The target is a DUF4926 domain-containing protein from Xanthomonadaceae: MSAIRELDVVRVISLEGMRCGLEERYARAPRIGDIAAVVMLLRAPKHADGYLCECVAEDGATCWLATFPRGSIEAVVATP

The binder is a nanobody, and the starting design reads: QVQLVESGGGLVRTGGSLRLSCAASGSSSKLYMFKWYRQAPGLQREWIATILTADRISYASSVEGRFTGSRENEETVYLYLNNLEPEDTAVYYCEVTDLWTMEGYWGQGTQVTVSS

Predicted structure:
């Protein structure tokens, strides 16, 4: 519903249109339900908006880095 | 298809400096993330720096404070290597990721040799 911006925290709700880097050091691919931060909005002429997201494990290691279309992520609502 | 041109390596004495460069071309989006790696003989490839934008650059702890990344424009980045020591001797690689496709491309590498 609302716009997603850089530094927002998002939840992965679909893997459709997801593109994941081939970094050998990442622990795994994205899964539905993962929590990630939006590190960059991807905008280019004649391209739909994209979202570069990073999932970080509790120990600070990157789980994955991947690009999602708008419909595959949702903003995480802050608790009161 | 993305193409890379790397340059700037060479032989330098301890305490010296070099500037490495990496230029990418071929993406229709021109949305590139650049990374620098190095590999010394007999060792695993080591991540050194990630250059996402001109203002968003991160470094491995082993080089922080001595190496500086910069981004000239969407297609060109530099790595300034300062206060070089013999243990910095390695082949330095540029990797670029087309952020639209998440496909990665590697340069051929450039040799940096630091003599005592």

Residues in both chains are counted straight along the sequences shown, not by an antibody numbering scheme. No structure or outcome here has been measured: every pose is modelled, and wherever this review speaks of binding, it means a computed prediction.

The site combines a strand surface with the loops around it. Val39, Met40, Leu42, Leu52, Leu65 and Thr67 of the target offer a largely greasy face. His47 and Ala48 lie in a loop to one side, Arg19, Cys20 and Gly21 in another, and Glu23 and Glu24 add negative charge from a helix. In the starting design, the binder's Leu31 and Leu99 rest on the target's Leu42, with Leu99 also reaching the target's Leu52. The binder's Met33 meets Leu65, its Leu52 meets Met40, and its Met102 spans the Arg19 loop, Leu52, Leu65 and Thr67. The binder's Arg56 pairs with the target's Glu6 and hydrogen-bonds to the backbone of Val39.

Step 1: p.Ser28Asp + p.Trp100Phe

Both substitutions are in the binder's loops, position 28 in CDR1 and position 100 in CDR3. Ser28 makes only glancing contact with the target's His47. Trp100 lies against Leu42, His47 and Ala48, and its backbone hydrogen-bonds to Arg19.

Seemingly, the predicted affinity of the p.Ser28Asp + p.Trp100Phe variant for the target is higher than that of the starting design, so it becomes the best design so far. Asp28 still only grazes His47. Phe100 keeps Leu42 and His47, gains Ala44, and gives up Ala48 and the Arg19 hydrogen bond. The smaller aromatic ring may suit this patch better, but the two substitutions are not separated.

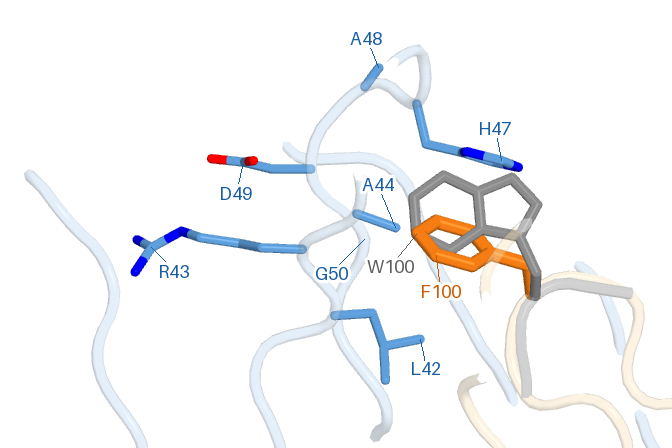
Close-up of p.Trp100Phe, with target residues Leu42, Arg43, Ala44, His47, Ala48, Asp49 and Gly50; the old side chain is gray, the new one orange and the target blue. In every panel, a dashed line is a polar contact in that particular model; the description keeps to bonds found in a majority of the models.

Step 2: p.Ser29Leu + p.Phe100Ser

Ser29, in CDR1, lightly touches the target's Ala44 and His47. Phe100 covers Leu42, Ala44 and His47.

The pair p.Ser29Leu + p.Phe100Ser is worth a look, because it is predicted to impair binding to the target, and by a large margin. The best design so far stays in place. Neither new side chain can be placed with confidence. Serine is small and polar, so the likely loss is Phe100's greasy cover, though Leu29 could also contribute.

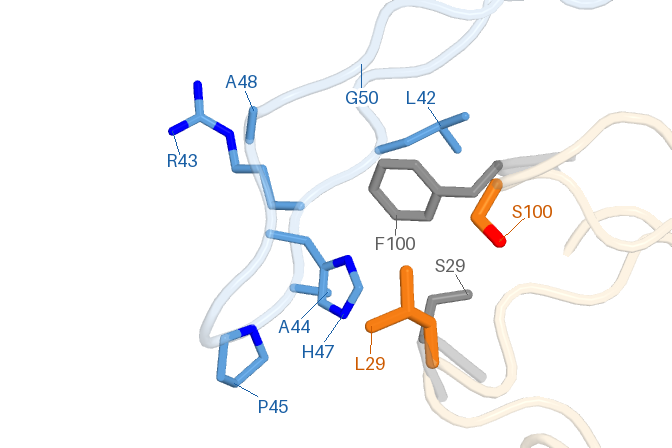
Close-up of p.Ser29Leu and p.Phe100Ser, with target residues Leu42, Arg43, Ala44, Pro45, His47, Ala48 and Gly50.

Step 3: p.Thr53Ser

Thr53 belongs to CDR2, at the edge of the interface, where it brushes the target's Met40.

Evaluated: p.Thr53Ser. This binder is predicted to bind more strongly than the best design so far, and it takes over that role. Ser53 has no steady contact with the target, and the binder's Leu99 no longer reaches Met40. Nothing in these contacts accounts for the gain; they show only that the threonine's methyl group is not needed here.

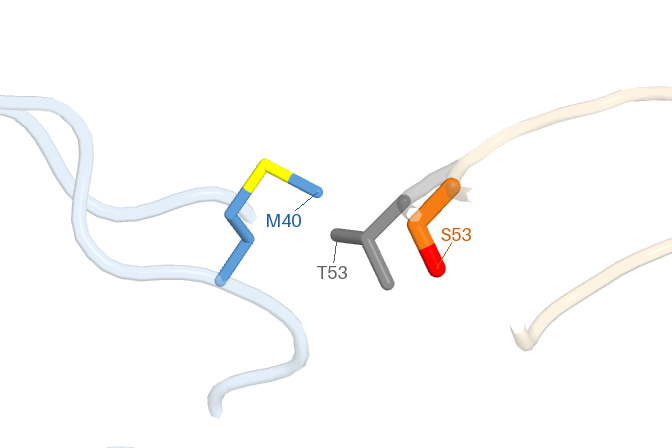
Close-up of p.Thr53Ser beside the target's Met40.

Step 4: p.Arg56Lys

Arg56, also in CDR2, now uses its side chain to hydrogen-bond to the backbone of the target's Val39. The target's acidic Glu6 is close by.

Binder with p.Arg56Lys: a comparable predicted hit to the best design so far, which is therefore kept unchanged. Lys56 forms a salt bridge with Glu6 but loses the hydrogen bond to Val39. The substitution keeps the positive charge, and one polar contact appears to make up for the other.

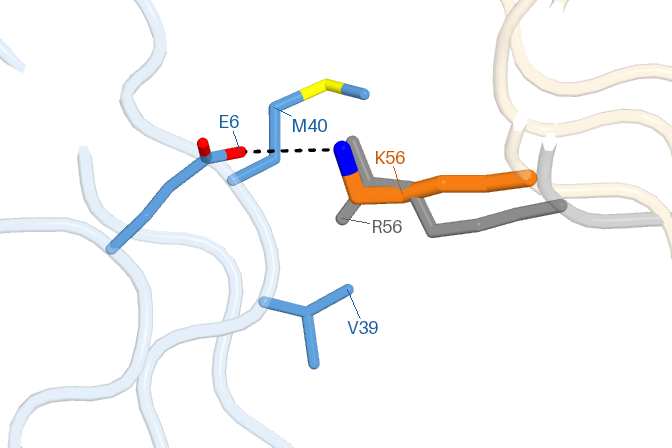
Close-up of p.Arg56Lys, with target residues Glu6, Val39 and Met40.

Step 5: p.Asp28Glu

The aspartate brought in at position 28 has a slight contact with the target's His47. Glutamate carries the same charge on a side chain one carbon longer.

Predicted affinity class for p.Asp28Glu: compromised. The aspartate stays in the best design so far. Glu28 touches His47 just as lightly, while the binder's Met102 picks up Gly21. The contacts do not explain the drop. Since the charge is unchanged, the extra length is the natural suspect.

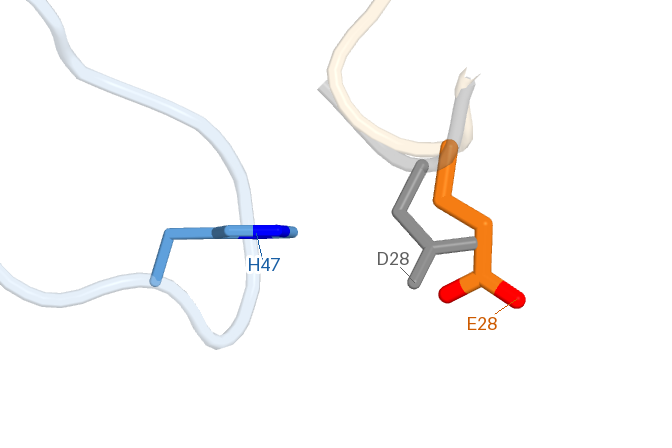
Close-up of p.Asp28Glu beside the target's His47.

Step 6: p.Lys35His

Lys35 sits in CDR1, facing the target's acidic helix, and forms a salt bridge with Glu24.

Shown here is this binder carrying p.Lys35His, which is predicted to underperform the best design so far in binding the target; the lysine is retained. His35 hydrogen-bonds to the target's Arg25 instead, and the salt bridge is gone. Histidine is mostly uncharged at neutral pH, so it probably answers the negative charge of Glu23 and Glu24 less well than lysine.

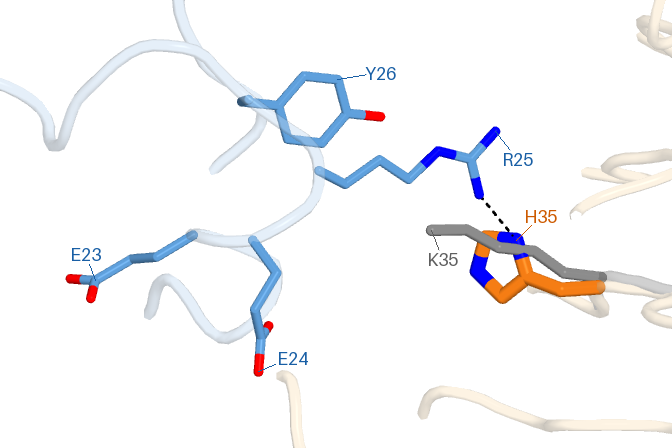
Close-up of p.Lys35His, with target residues Glu23, Glu24, Arg25 and Tyr26.

Step 7: p.Leu31Ile + p.Leu99Ile

These two leucines, from CDR1 and CDR3, both rest on the target's Leu42. Leu99 also covers the target's Leu52, and its backbone hydrogen-bonds to Thr67.

Seemingly, the p.Leu31Ile + p.Leu99Ile variant's predicted affinity for the target is far lower than that of the best design so far, which remains the reference. The model settles on no reliable position for either isoleucine. Both keep their greasy character, so the branched shape may fit poorly, but the pair cannot show which position matters more.

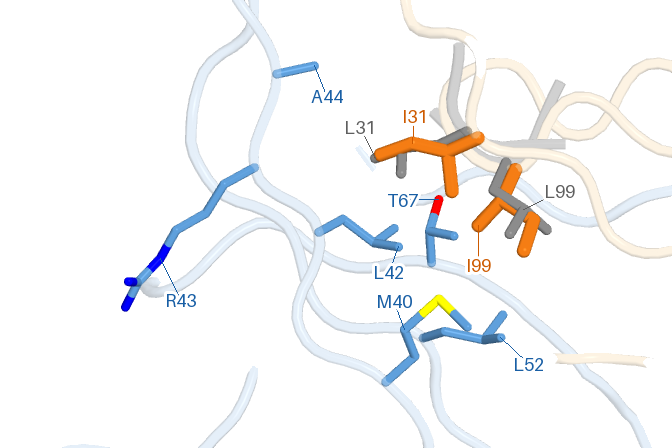
Close-up of p.Leu31Ile and p.Leu99Ile, with target residues Met40, Leu42, Arg43, Ala44, Leu52 and Thr67.

Step 8: p.Leu99Ser + p.Phe100Ile

Here two neighbours in CDR3 change together. Leu99 holds Leu42, Leu52 and Thr67 as before, while Phe100 covers the target's Leu42, Arg43, Ala44 and His47.

The combination p.Leu99Ser + p.Phe100Ile is worth a look, because it is predicted to impair binding to the target severely. It is not carried forward. Both new residues lack a trustworthy placement. Ser99 takes away greasy bulk and Ile100 takes away an aromatic ring; either loss could be costly, and their shares are unknown.

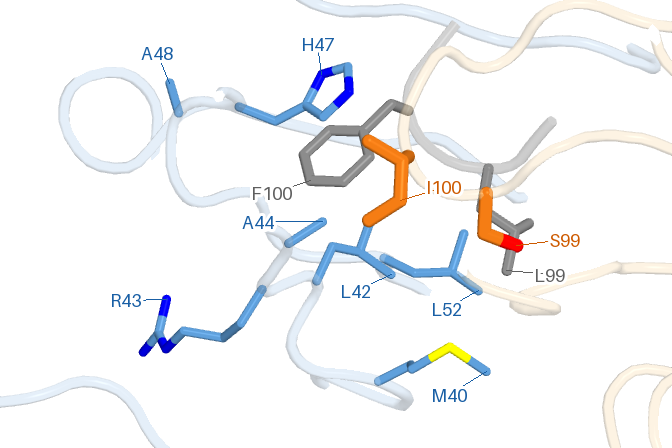
Close-up of p.Leu99Ser and p.Phe100Ile, with target residues Met40, Leu42, Arg43, Ala44, His47, Ala48 and Leu52.

Step 9: p.Leu52Tyr + p.Thr101Ser

The binder's Leu52, in CDR2, nestles against the target's Met40 and Leu52. Thr101, in CDR3, has a marginal contact with Arg19.

Evaluated: p.Leu52Tyr + p.Thr101Ser. This binder is predicted to bind much more weakly than the best design so far, which stands. The whole pose shifts. Tyr52 meets Val39 and Glu54, with a hydrogen bond to Glu54, and Ser101 has no steady contact. Lys35 swaps Glu24 for Glu54, and Leu31 leaves Leu42. The bulkier tyrosine probably does not fit the leucine's place.

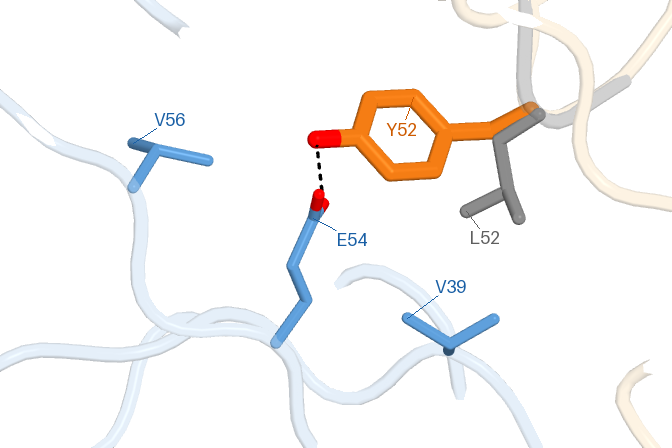
Close-up of p.Leu52Tyr, the old binder laid onto the new pose, with target residues Val39, Glu54 and Val56.

Step 10: p.Phe100Arg

Phe100 again starts out against the target's Leu42, Arg43, Ala44 and His47. This substitution tests a long, charged side chain there, on its own.

Binder with p.Phe100Arg: a weaker predicted hit than the best design so far, and phenylalanine stays. Arg100 keeps only His47. Asp28 gains a hydrogen bond to His47, but the backbone bond from Leu99 to Thr67 disappears. A positive charge is probably a poor replacement for an aromatic ring on this mostly greasy patch, which also includes the target's own Arg43.

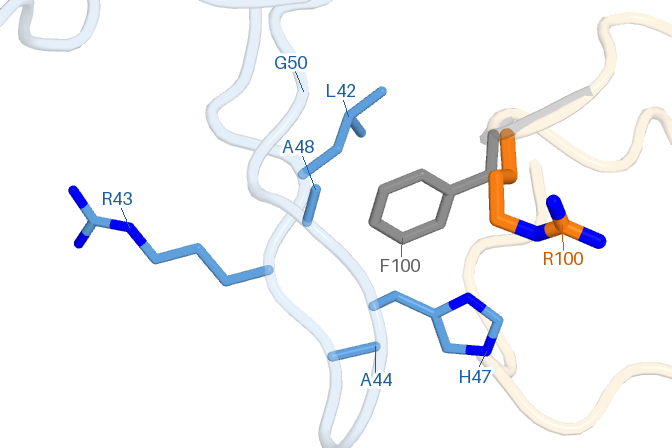
Close-up of p.Phe100Arg, with target residues Leu42, Arg43, Ala44, His47, Ala48 and Gly50.

Step 11: p.Leu99Gln

Now Leu99 changes alone, from its place over the target's Leu42 and Leu52 with a backbone hydrogen bond to Thr67. Glutamine is of roughly similar size but polar.

Predicted affinity class for p.Leu99Gln: strongly compromised. The best design so far keeps its leucine. The model cannot place Gln99 with any certainty. The likely reason is polarity: an amide is a poor partner for two leucines.

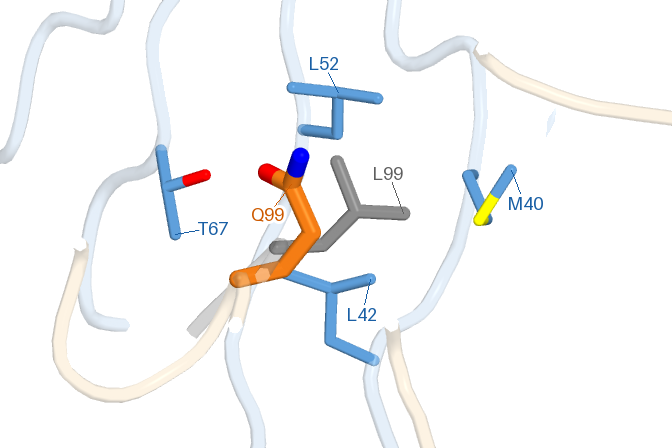
Close-up of p.Leu99Gln, with target residues Met40, Leu42, Leu52 and Thr67.

Step 12: p.Leu99Arg

The same leucine, with the same contacts to Leu42, Leu52 and Thr67, is now exchanged for a long, positively charged residue.

Shown here is this binder carrying p.Leu99Arg, which is predicted to fall far short of the best design so far in binding the target. The design is left as it was. Arg99 has no dependable pose. Burying a charge against greasy side chains is usually costly, which would fit this result.

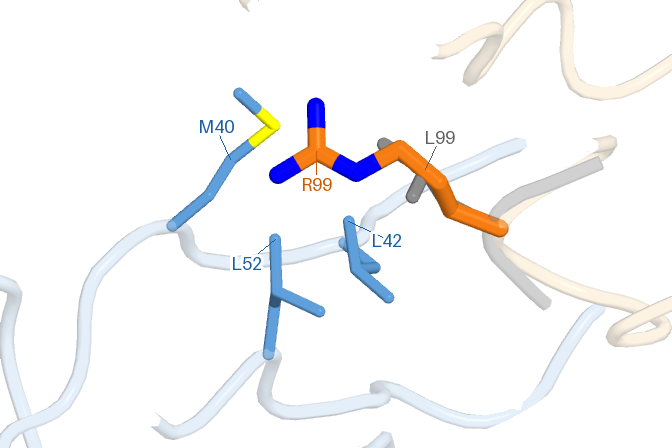
Close-up of p.Leu99Arg, the variant laid onto the earlier design's pose, with target residues Met40, Leu42 and Leu52.

Step 13: p.Met33Ile + p.Leu52Met

Met33, in CDR1, rests on the target's Glu24 and Leu65. The binder's Leu52 covers Met40 and the target's own Leu52.

Seemingly, the p.Met33Ile + p.Leu52Met variant's predicted affinity for the target is much lower than that of the best design so far, which does not change. Neither replacement is placed convincingly. All four side chains involved are greasy, so shape is a likelier cause than polarity, but the fault cannot be assigned to one position.

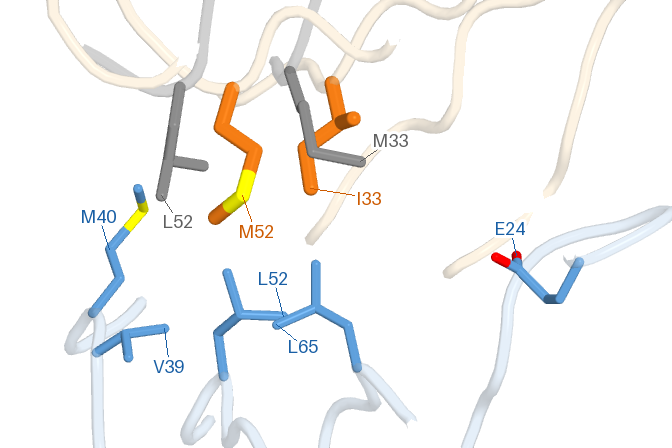
Close-up of p.Met33Ile and p.Leu52Met, with target residues Glu24, Val39, Met40, Leu52 and Leu65.

Step 14: p.Leu52Ile + p.Leu99Arg

This pair combines a subtle change at the binder's Leu52, which touches Met40 and Leu52 of the target, with arginine at position 99, over Leu42, Leu52 and Thr67.

The pair p.Leu52Ile + p.Leu99Arg is worth a look, because it is predicted to impair binding to the target heavily. It is set aside. Both new side chains lack a believable position. Arginine at 99 is already predicted to be very damaging alone, so this result says little about Ile52.

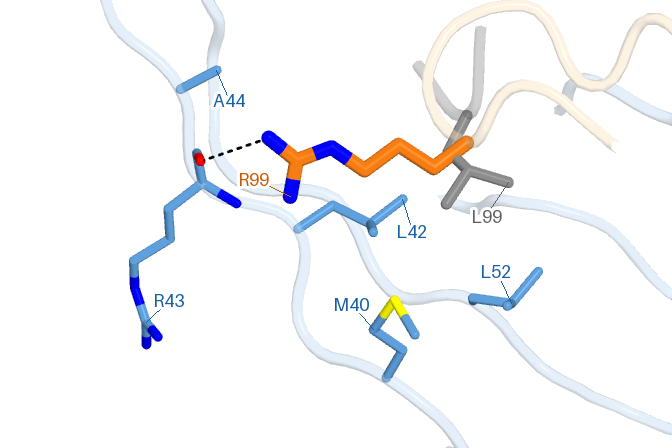
Close-up of p.Leu99Arg, with target residues Met40, Leu42, Arg43, Ala44 and Leu52.

Step 15: p.Leu99Val + p.Phe100Tyr

Both CDR3 neighbours change again, this time conservatively. Leu99 starts on Leu42, Leu52 and Thr67, and Phe100 on Leu42, Arg43, Ala44 and His47.

Evaluated: p.Leu99Val + p.Phe100Tyr. This binder is predicted to bind far more weakly than the best design so far, which is kept. Val99 still meets Leu42 and Leu52 but loses the backbone bond to Thr67. Tyr100 holds Leu42, Ala44 and His47 and adds hydrogen bonds to Arg19, Leu42 and Ala48. Valine's smaller size may leave the leucine's space underfilled, though tyrosine's added polarity could also be at fault.

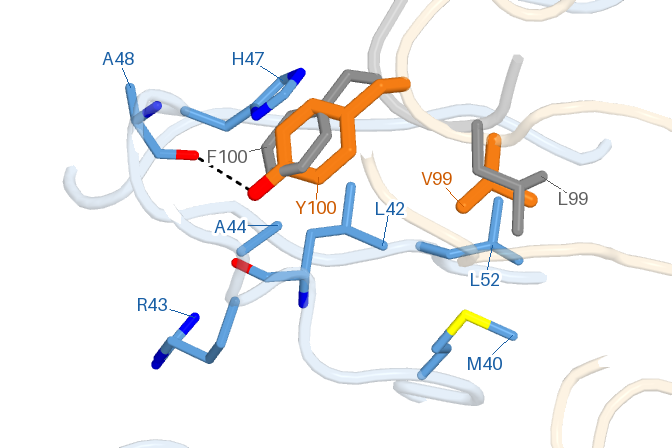
Close-up of p.Leu99Val and p.Phe100Tyr, with target residues Met40, Leu42, Arg43, Ala44, His47, Ala48 and Leu52.

Step 16: p.Met33Glu + p.Phe100Leu

Met33 sits over the target's Glu24 and Leu65, and Phe100 over Leu42, Arg43, Ala44 and His47.

Binder with p.Met33Glu + p.Phe100Leu: a far weaker predicted hit than the best design so far, which carries on unchanged. Neither Glu33 nor Leu100 is modelled with confidence. A negative charge beside the target's Glu24 should be repelled, a plausible cause, but the loss of the ring at position 100 may matter too.

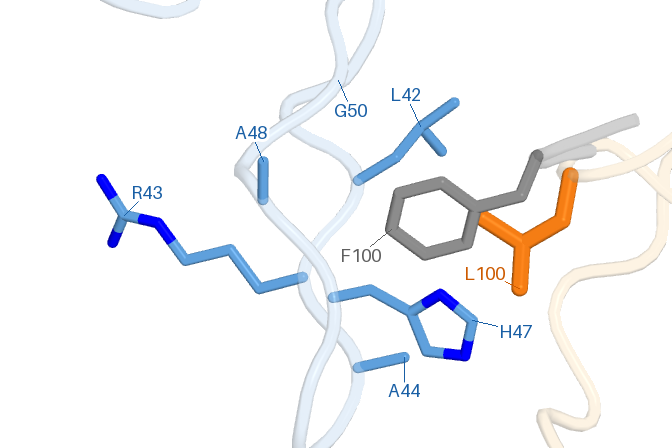
Close-up of p.Phe100Leu, with target residues Leu42, Arg43, Ala44, His47, Ala48 and Gly50.

Step 17: p.Ser29Tyr + p.Glu95Arg

Ser29 has a faint contact with the target's Ala44 and His47. Glu95, in CDR3, just reaches the target's Glu23, an acid beside an acid.

Predicted affinity class for p.Ser29Tyr + p.Glu95Arg: compromised. The best design so far is retained. Yet the new residues make more contacts: Tyr29 covers Ala44, Pro45 and His47 and hydrogen-bonds to His47, while Arg95 meets Glu23 and forms a salt bridge with Glu24. Meanwhile Leu99 loses its bond to Thr67, Phe100 loses Leu42 and Met102 loses Cys20. Disturbing that core may outweigh the gains at the rim.

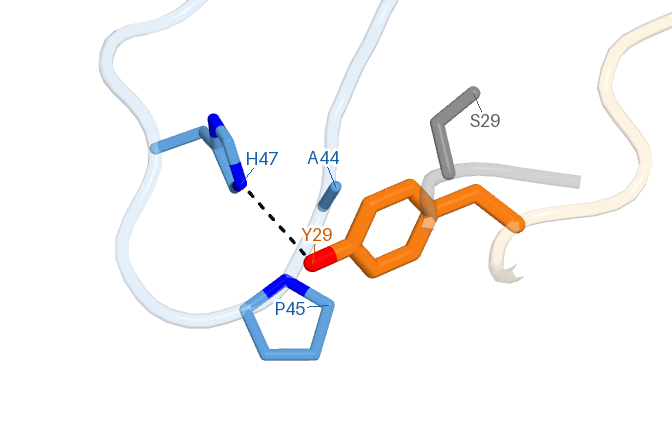
Close-up of p.Ser29Tyr, with target residues Ala44, Pro45 and His47.

Step 18: p.Leu52His

The binder's Leu52 changes alone here, from its place against the target's Met40 and Leu52.

Shown here is this binder carrying p.Leu52His, which is predicted to underperform the best design so far by a wide margin in binding the target. The leucine remains. His52 finds no reliable pose. A polar ring is probably a poor match for the greasy methionine and leucine it would face.

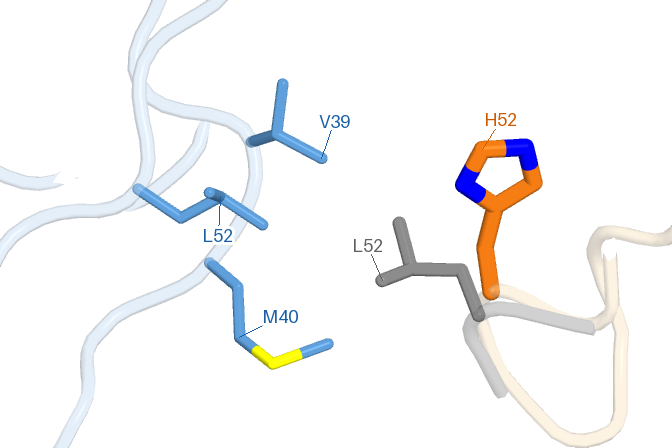
Close-up of p.Leu52His, the variant laid onto the earlier design's pose, with target residues Val39, Met40 and Leu52.

Step 19: p.Arg56Lys + p.Asp98Glu

Lysine returns at position 56, where Arg56 hydrogen-bonds to the backbone of Val39. It comes with a change at Asp98, a CDR3 residue with no steady contact to the target.

Seemingly, the p.Arg56Lys + p.Asp98Glu variant's predicted affinity for the target is higher than that of the best design so far, and it replaces it. Lys56 now has both the salt bridge with Glu6 and the hydrogen bond to Val39, and Lys35 gains a hydrogen bond to Tyr26. Glu98 still makes no steady contact. Lysine alone is predicted to change nothing, so the gain seems to depend on Glu98, but the contacts do not show how.

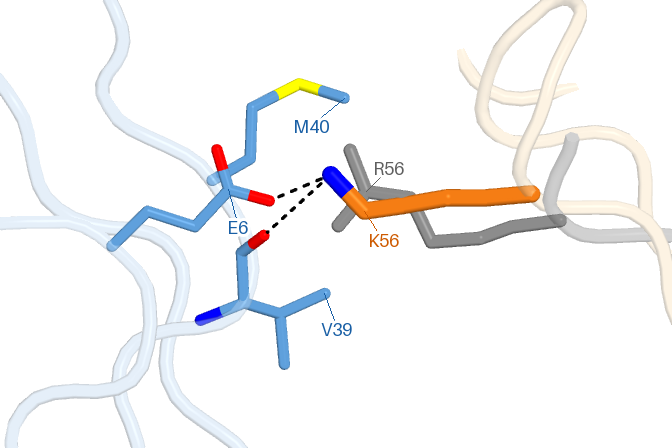
Close-up of p.Arg56Lys, with target residues Glu6, Val39 and Met40.

This last variant is the best design overall, predicted to bind far better than the starting design. It differs from it by p.Ser28Asp, p.Thr53Ser, p.Arg56Lys, p.Asp98Glu and p.Trp100Phe: QVQLVESGGGLVRTGGSLRLSCAASGSDSKLYMFKWYRQAPGLQREWIATILSADKISYASSVEGRFTGSRENEETVYLYLNNLEPEDTAVYYCEVTELFTMEGYWGQGTQVTVSS

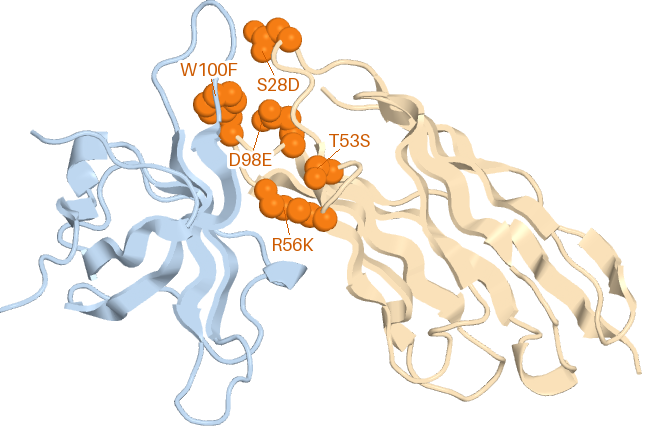
The whole final complex, target pale blue and binder pale orange, with the side chains that differ from the start as orange spheres.

What this target wants from a binder

The predictions favor a greasy centre with charge placed around it. The binder's Leu99, over the target's Leu42 and Leu52, looks least tolerant: glutamine and arginine each do great harm alone, and isoleucine, serine and valine all appear in pairs that fail badly. The binder's Leu52, against Met40 and Leu52, is similar. Histidine alone is very damaging there, while tyrosine, methionine and isoleucine were tried only alongside other changes.

Position 100 favors phenylalanine over Leu42, Ala44 and His47. Arginine alone is worse, and serine, isoleucine, leucine and tyrosine all sit in losing pairs. Leu31 and Met33 are best kept greasy and unchanged, though their own contributions were never isolated. Met102 touches much of the site but remains untested.

Around this centre, the target's acids favor positive charge: lysine at 35 facing Glu23 and Glu24, and lysine or arginine at 56 near Glu6. At position 28, aspartate is preferred to glutamate, and serine at 53 to threonine, for reasons the contacts leave open. What to avoid is polar or charged side chains in the greasy centre, and added contacts at the rim that loosen Leu99 or Phe100.